# Editing a minibinder against a Lactobacillus DDE-type integrase/transposase/recombinase

The target is a DDE-type integrase/transposase/recombinase from Lactobacillus, possibly a single domain of it.

Target sequence: VGKVADNLLQQHFDEERPYHVLHTDITEYALTNGKKVYISPVADEASLEIPACTASYSPDMELVLGMLDELETKLPAYSHPVIHSDQGSQYQSPTYQARLKEMELVQSMS

Starting minibinder: SRAAFRRYYRMARRLIAKFGPPPATREGRERFVERAMRAVDRALQAAGASDENIMQVLDQIYREFFQ

Predicted structure:
């Protein structure tokens, strides 16, 4: 059910037009109290801005779906960017991929 | 609370201001952000900030300085 999307970037990270190529990953940070914070940003390749970013103590689907909900509020009208990630299980999830399709984003994986 | 978040965020910003300006390169910004998050983690823990406030401040710091 989860599927790996094609790599649409082919190692070319030079897009200069805003909201055409986006990059996303999940970063974890270990706090001194023993807990881990998981951060899911999405960055615009052209501007290097981060139009959406979520954090949680749980690395679940709500982390990445919440990031997409915020991103939806920032996308220009009629924008259909490529969103590029690694092959993490969250990005292979049917729920994530259905949400991308609903938002008319084009998925790319490395 | 929102008032507590604002106080902790101001504390974090003052602390990070002592680092100097963030570097221009992506690699430098990544290290700057990691340093900032570690310093803020320690300071907010010492100040007794809740787990919720710590997460919220770290999220805002990442968003603001990773650019």
């Amino acid at each position: 059910v989860g599927k790996v999307a094609d790599n649409l970037l082919q190692q070319h990270f030079d897009e200069e037009r805003p909201y055409h190529v986006l990059h996303t990953d999940i970063t974890e940070y270990a706090l001194t109290n023993g807990k881990k914070v998981y951060i899911s940003p999405v960055a615009d390749e052209a501007s290097l801005e981060i139009p959406a970013c979520t954090a949680s103590y749980s690395p679940d689907m709500e982390l990445v779906l919440g990031m997409l909900d915020e991103l939806e509020t920032k996308l220009p009208a009629y924008s259909h960017p490529v969103i590029h990630s690694d092959q993490g299980s969250q990005y292979q999830s049917p729920t994530y991929q259905a949400r991308l399709k609903e938002m008319e984003l084009v998925q790319s994986m490395s | 609370s929102r008032a507590a978040f604002r106080r902790y965020y101001r504390m974090a910003r003052r602390l990070i201001a002592k680092f100097g300006p963030p570097p221009a390169t992506r690699e430098g910004r990544e290290r700057f952000v990691e340093r900032a998050m570690r310093a803020v983690d320690r300071a907010l823990q010492a100040a007794g900030a809740s787990d919720e406030n710590i997460m919220q401040v770290l999220d805002q710091i990442y968003r603001e300085f990773f650019q």

All structures and binding outcomes described here come from computation, and none has been measured.

## Where helices 2 and 3 meet the target

The first variant combines M11K and M55I. The binder's Met11, in helix 1, has no steady contact with the target, while its Met55, in helix 3, lies against the target's Ala55, Ser56 and Tyr57. When both edits are applied, predicted binding strengthens. Lys11 also makes no steady contact, but Ile55 keeps all three partners and adds the target's Val37. A branched nonpolar side chain probably fills this spot better, though the two edits are not tested apart. Both are carried forward.

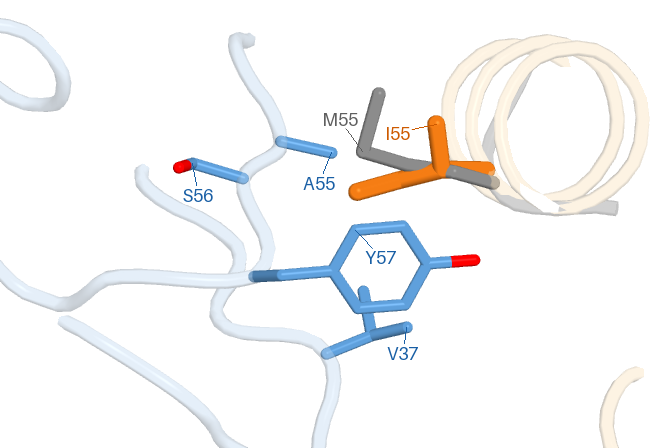
M55I beside the target's Val37, Ala55, Ser56 and Tyr57, with the old side chain gray, the new one orange and target residues blue. In every panel, a dashed line is a polar contact in that particular model; only those that persist from model to model count as bonds in the text.

D41M replaces a helix 2 aspartate that touches the target's Leu31 and Thr32 and hydrogen-bonds to Thr32, including its backbone. Predicted binding after D41M: greatly reduced. The variant cannot be placed on the target with confidence. Methionine cannot reproduce the carboxylate's hydrogen bonds, which suggests that they anchor helix 2. Asp41 stays.

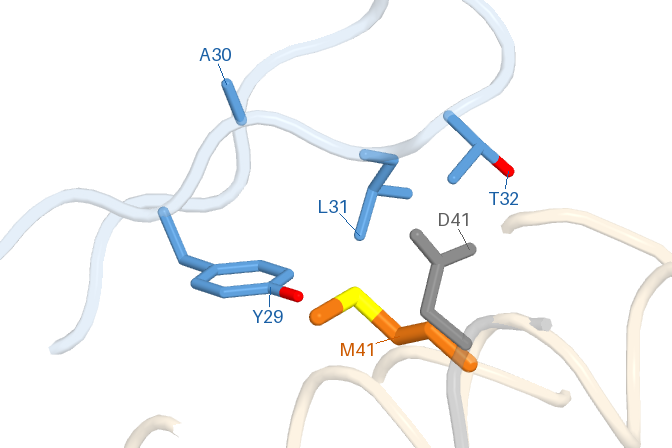
D41M laid onto the earlier design's pose, with the target's Tyr29, Ala30, Leu31 and Thr32.

R38E and D51T come together. In helix 2, Arg38 rests on the target's Tyr29 and shares a backbone hydrogen bond with it. In helix 3, Asp51 contacts the target's Lys35 and Tyr57, forming a salt bridge with the first and a backbone hydrogen bond with the second. Put simply, the pair is predicted to make this binder stick far less tightly. No reliable bound structure emerges. The charge reversal, the loss of the carboxylate or both could be responsible, and neither edit is kept.

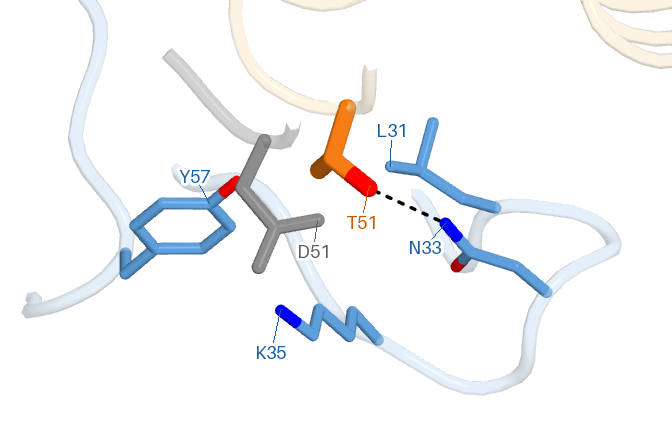
D51T with the target's Leu31, Asn33, Lys35 and Tyr57.

Here D59L is examined, at a helix 3 aspartate that touches only the target's Ala55. Predicted binding is enhanced by it. Leu59 spreads across the target's Cys53, Thr54 and Ala55, although the binder's Arg38 loses its packing against Tyr29. Wider coverage of this strand may help, as may removing a charge that has no partner there. Leu59 joins the best design so far.

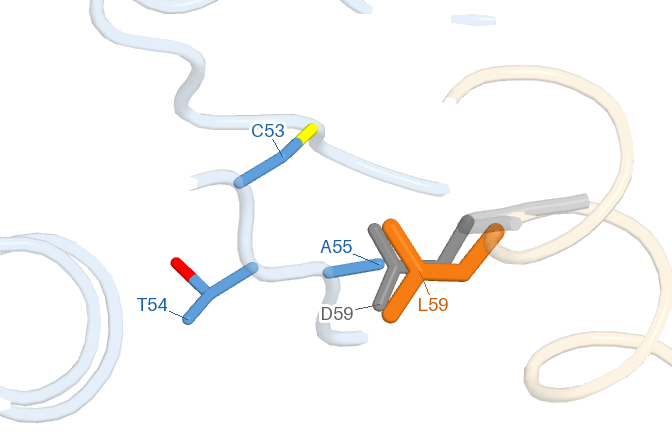
D59L with the target's Cys53, Thr54 and Ala55.

## Helix 3 and its neighbors along the target's strands

I55V takes one carbon from the isoleucine that contacts the target's Val37, Ala55, Ser56 and Tyr57. When I55V is applied, the model expects binding to weaken. Val55 holds on to Val37 and picks up Leu31 but loses the other three. The binder's Asp51 also leaves Tyr57, and new hydrogen bonds to the target's Tyr29 and Asn33 do not make up the difference. Valine seems too short to span the site, so Ile55 remains.

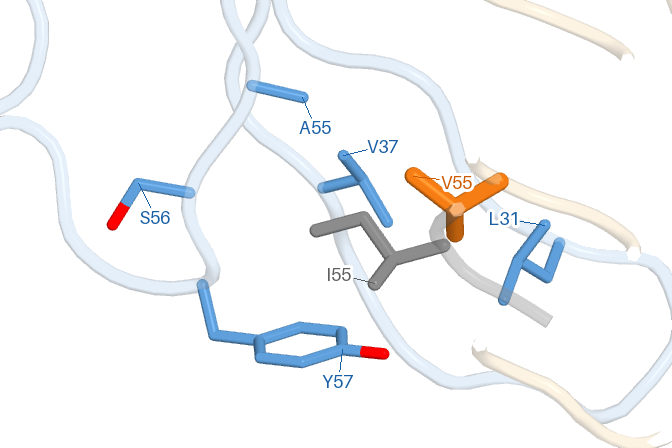
I55V with the target's Leu31, Val37, Ala55, Ser56 and Tyr57.

L59N puts a polar amide in place of the leucine covering the target's Cys53, Thr54 and Ala55. Predicted binding after L59N: essentially unchanged. Asn59 touches the same three residues and hydrogen-bonds to the backbone of Cys53. Since leucine and asparagine do about equally well and aspartate does worse, this position appears to favor an uncharged side chain, which need not be hydrophobic. The design keeps Leu59.

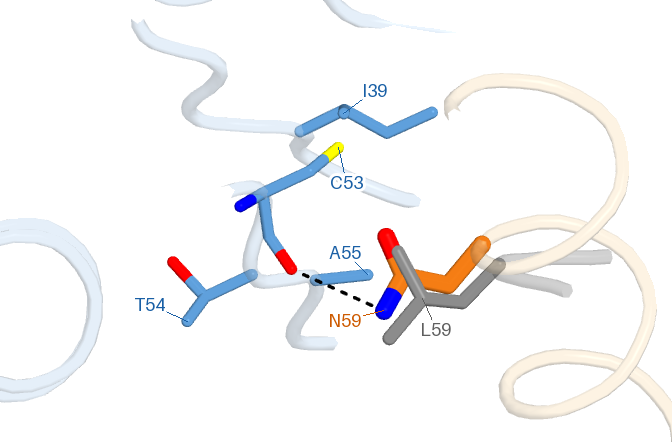
L59N with the target's Ile39, Cys53, Thr54 and Ala55.

The next variant pairs E34M with R63Q. Glu34, in helix 2, only grazes the target's Tyr29. Arg63, in helix 3, lies against the target's Cys53, hydrogen-bonds to its backbone and forms a salt bridge with Glu70. Put simply, these edits make the modelled binder stick less tightly. Met34 now rests on Tyr29, and Gln63 still touches Cys53 but moves its hydrogen bond to the backbone of the target's Ile50. The lost salt bridge is a plausible cost, though the edits cannot be judged separately. Both are dropped.

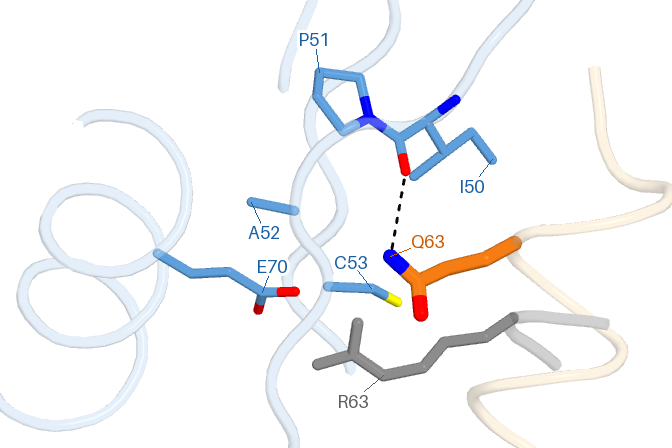
R63Q with the target's Ile50, Pro51, Ala52, Cys53 and Glu70.

Here E34F and L58M are examined together. Glu34 has only its faint contact with the target's Tyr29, and Leu58, in helix 3, just brushes the target's Leu31 and Val37. Predicted binding is diminished by the pair. Both new side chains settle against Tyr29, and Met58 also meets Leu31. However, the binder's Gln45 leaves the target's Asn33, and Asp51 loses its hydrogen bond to Tyr57. Extra packing around Tyr29 may shift the binder at the expense of these contacts. Neither edit is retained.

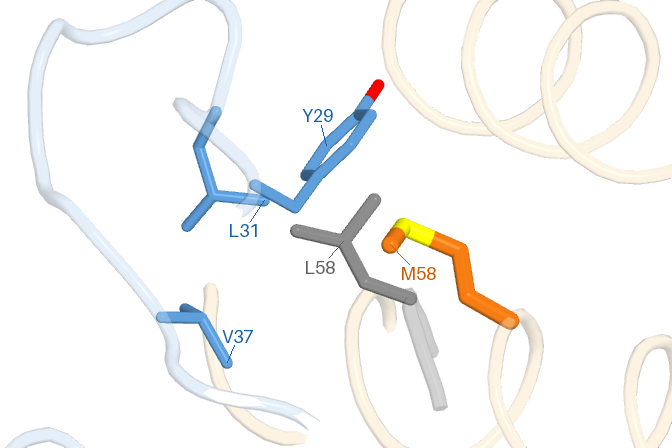
L58M with the target's Tyr29, Leu31 and Val37.

I55W brings a large double ring to the spot where isoleucine meets the target's Val37, Ala55, Ser56 and Tyr57. When I55W is applied, binding is predicted to weaken sharply. Trp55 loses Ser56, the binder's Asp51 loses its hydrogen bond to Tyr57, and Gln45 parts from the target's Asn33. The ring is probably too bulky to let the helix sit as before, and Ile55 stays.

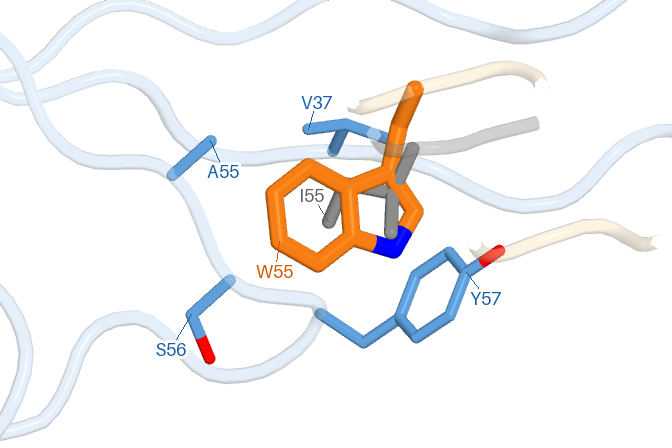
I55W with the target's Val37, Ala55, Ser56 and Tyr57.

I55Y replaces the same isoleucine, with its four target partners, by a single ring bearing a hydroxyl. Predicted binding after I55Y: much reduced. Tyr55 touches the target's Val37 and Ala55 and hydrogen-bonds to the Ala55 backbone, but gives up Ser56 and Tyr57. The binder's Leu59 also loses Thr54. A new hydrogen bond apparently cannot pay for a poor fit, and the edit is discarded.

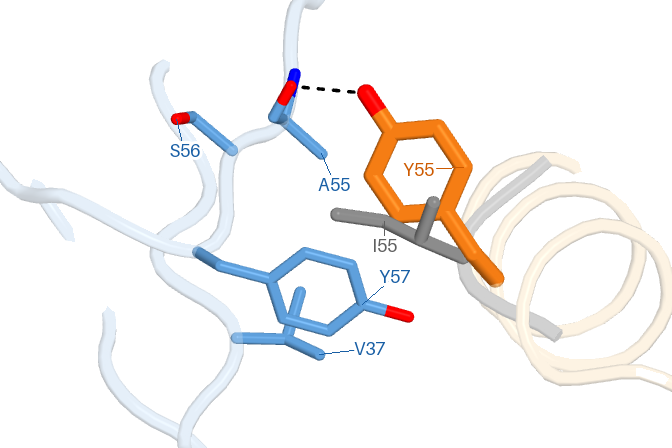
I55Y with the target's Val37, Ala55, Ser56 and Tyr57.

## From the target's Tyr29 to its Tyr57

E34D shortens the glutamate that skims the target's Tyr29 while preserving its charge. Put simply, E34D is predicted to make this binder stick more tightly. Asp34 forms a hydrogen bond with Tyr29, perhaps because the shorter, less flexible side chain holds its carboxylate in a better place. Asp34 is carried forward.

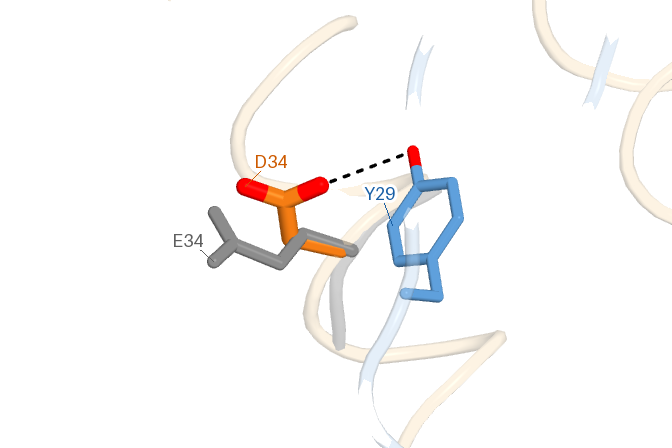
E34D with the target's Tyr29.

Here Y62Q is examined, at a helix 3 tyrosine whose ring contacts the target's Tyr29, Ile39, Pro41 and Cys53. Predicted binding is severely diminished by it. Gln62 makes only glancing contact with Ile39, Ile50 and Cys53, and the binder's Asp51 comes away from Tyr57. This largely nonpolar patch seems to need a broad surface that a slender amide cannot supply. Tyr62 is retained.

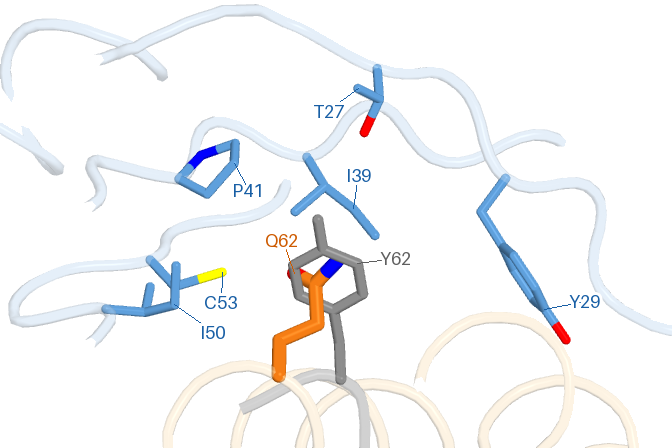
Y62Q with the target's Thr27, Tyr29, Ile39, Pro41, Ile50 and Cys53.

D51G and L58H are made together. Asp51 has its salt bridge to the target's Lys35 and its backbone hydrogen bond with Tyr57, while Leu58 sits loosely by the target's Leu31 and Val37. When the pair is applied, predicted binding stays about the same. Gly51 keeps only the backbone hydrogen bond, and His58 makes fuller contact with Leu31 and Val37. Either the salt bridge matters little or histidine offsets its loss, so the missing bridge alone may not explain the earlier result with R38E and D51T. The best design so far is unchanged.

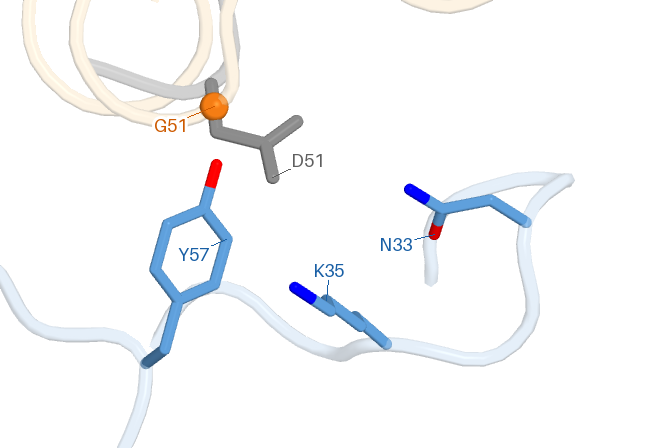
D51G with the target's Asn33, Lys35 and Tyr57.

I55P places a proline in helix 3, where isoleucine bridges the target's Val37 and its Ala55 to Tyr57 stretch. Predicted binding after I55P: reduced. Pro55 retains Val37 and Tyr57 but no longer reaches Ala55 or Ser56. Like valine it is probably too short, and its lack of a backbone NH may also strain the helix. It is not adopted.

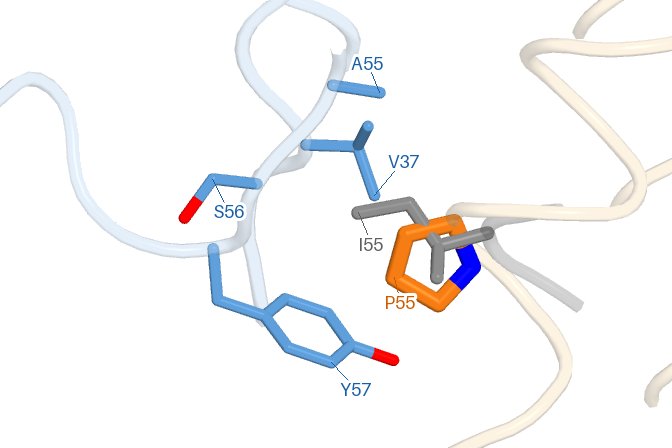
I55P with the target's Val37, Ala55, Ser56 and Tyr57.

I55L moves the branch point of the side chain that touches the target's Val37, Ala55, Ser56 and Tyr57. Put simply, the model has this binder sticking about as tightly as before. Leu55 keeps all four contacts, suggesting that size and nonpolar character count for more than where the chain branches. With nothing gained, Ile55 remains.

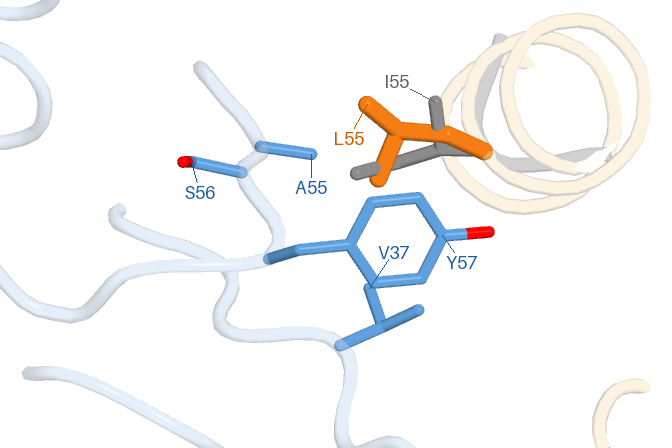
I55L with the target's Val37, Ala55, Ser56 and Tyr57.

Here M37I is examined, at a helix 2 methionine resting on the target's Tyr29. Predicted binding is largely unaffected by it. Ile37 makes the same contact, so either nonpolar side chain seems to suit the ring. The best design so far keeps Met37.

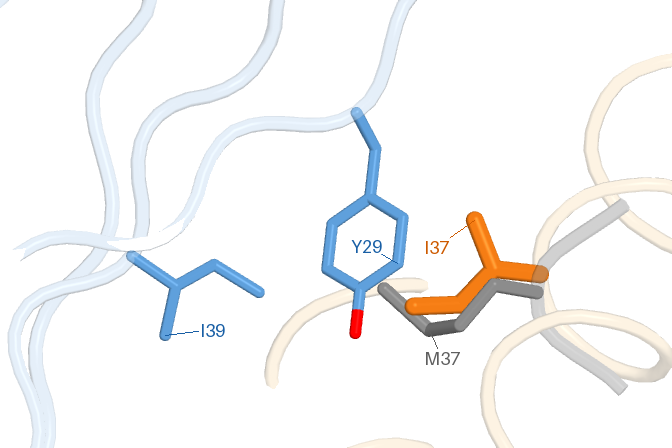
M37I with the target's Tyr29 and Ile39.

## The Val37, Tyr29 and Ile50 surfaces of the target

I55V now appears alongside L58Q. Ile55 contacts the target's Val37, Ala55, Ser56 and Tyr57, and Leu58 lightly touches Leu31 and Val37. When both edits are applied, predicted binding weakens greatly. Val55 again loses Ala55 and Ser56, while Gln58 remains only loosely in contact. I55V alone was already unfavorable in an earlier design, and a polar amide beside nonpolar target residues may add to the cost. Both edits are set aside.

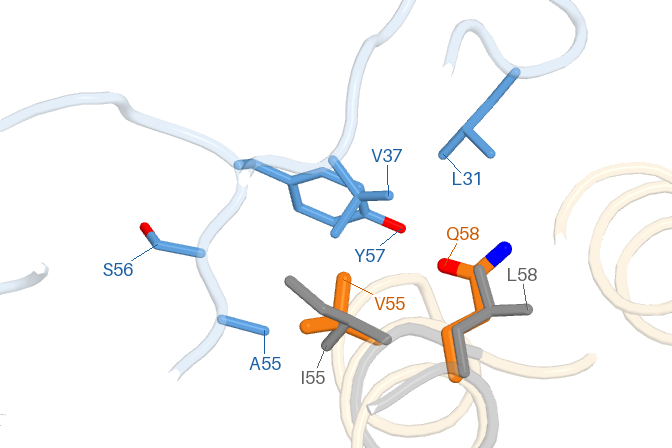
I55V and L58Q with the target's Leu31, Val37, Ala55, Ser56 and Tyr57.

M37I is combined with F66M. Met37 leans on the target's Tyr29, and Phe66, near the end of helix 3, on the target's Ile50. Predicted binding after the two edits: improved. Ile37 keeps the Tyr29 contact, while Met66 hardly reaches Ile50. Because M37I alone made little difference in the same design, the gain probably comes from F66M or from the combination, though the contacts do not explain it. Both edits are kept.

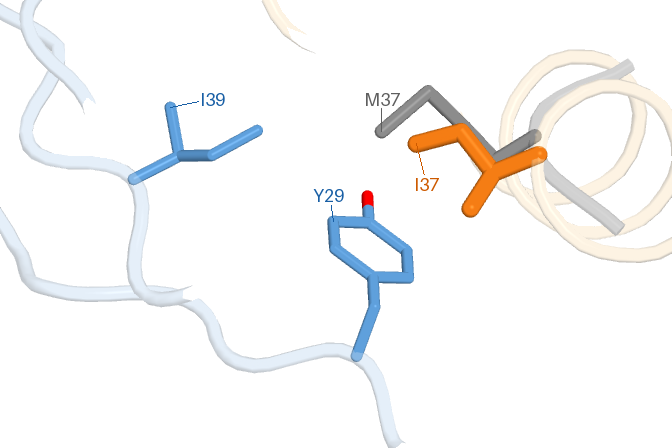
M37I with the target's Tyr29 and Ile39.

## What this target wants from a binder

The best design overall carries M11K, E34D, M37I, M55I, D59L and F66M. It is predicted to bind far better than the starting design, and its interface is modelled with confidence.

Final minibinder: SRAAFRRYYRKARRLIAKFGPPPATREGRERFVDRAIRAVDRALQAAGASDENIIQVLLQIYREFMQ

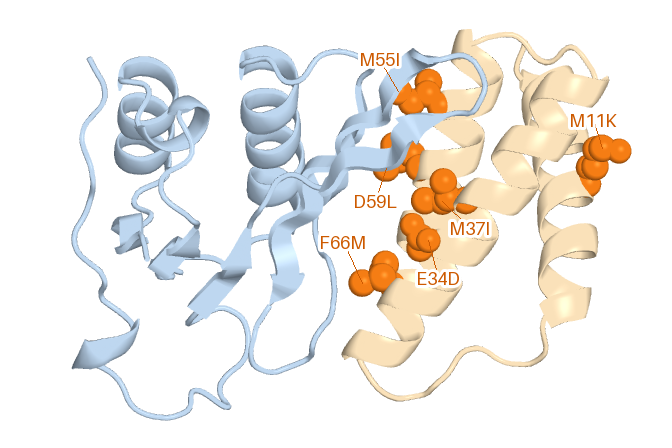
The whole final complex, with the target pale blue, the binder pale orange and the side chains that differ from the start as orange spheres.

On binder helix 3, the predictions favor a medium, branched, nonpolar side chain at position 55, isoleucine or leucine, reaching from the target's Val37 to Tyr57. They favor an uncharged residue at 59, leucine or asparagine, along the target's Cys53 to Ala55, and the ring of Tyr62 over the target's Ile39, Pro41 and Cys53. Arg63 and Asp51 form salt bridges with the target's Glu70 and Lys35, but neither is tested alone, and Asp51 can be lost when His58 is present. Methionine serves at 66 alongside Ile37.

On helix 2, the predictions favor Asp41, hydrogen-bonded to the target's Thr32, and methionine or isoleucine at 37 against Tyr29. They prefer aspartate to glutamate at 34, although its hydrogen bond to Tyr29 is not among the final design's contacts.

The predictions argue against aromatic rings, valine or proline at 55, aspartate at 59, and giving up either the carboxylate at 41 or the ring at 62. They also caution against adding contacts in one place while loosening established ones elsewhere.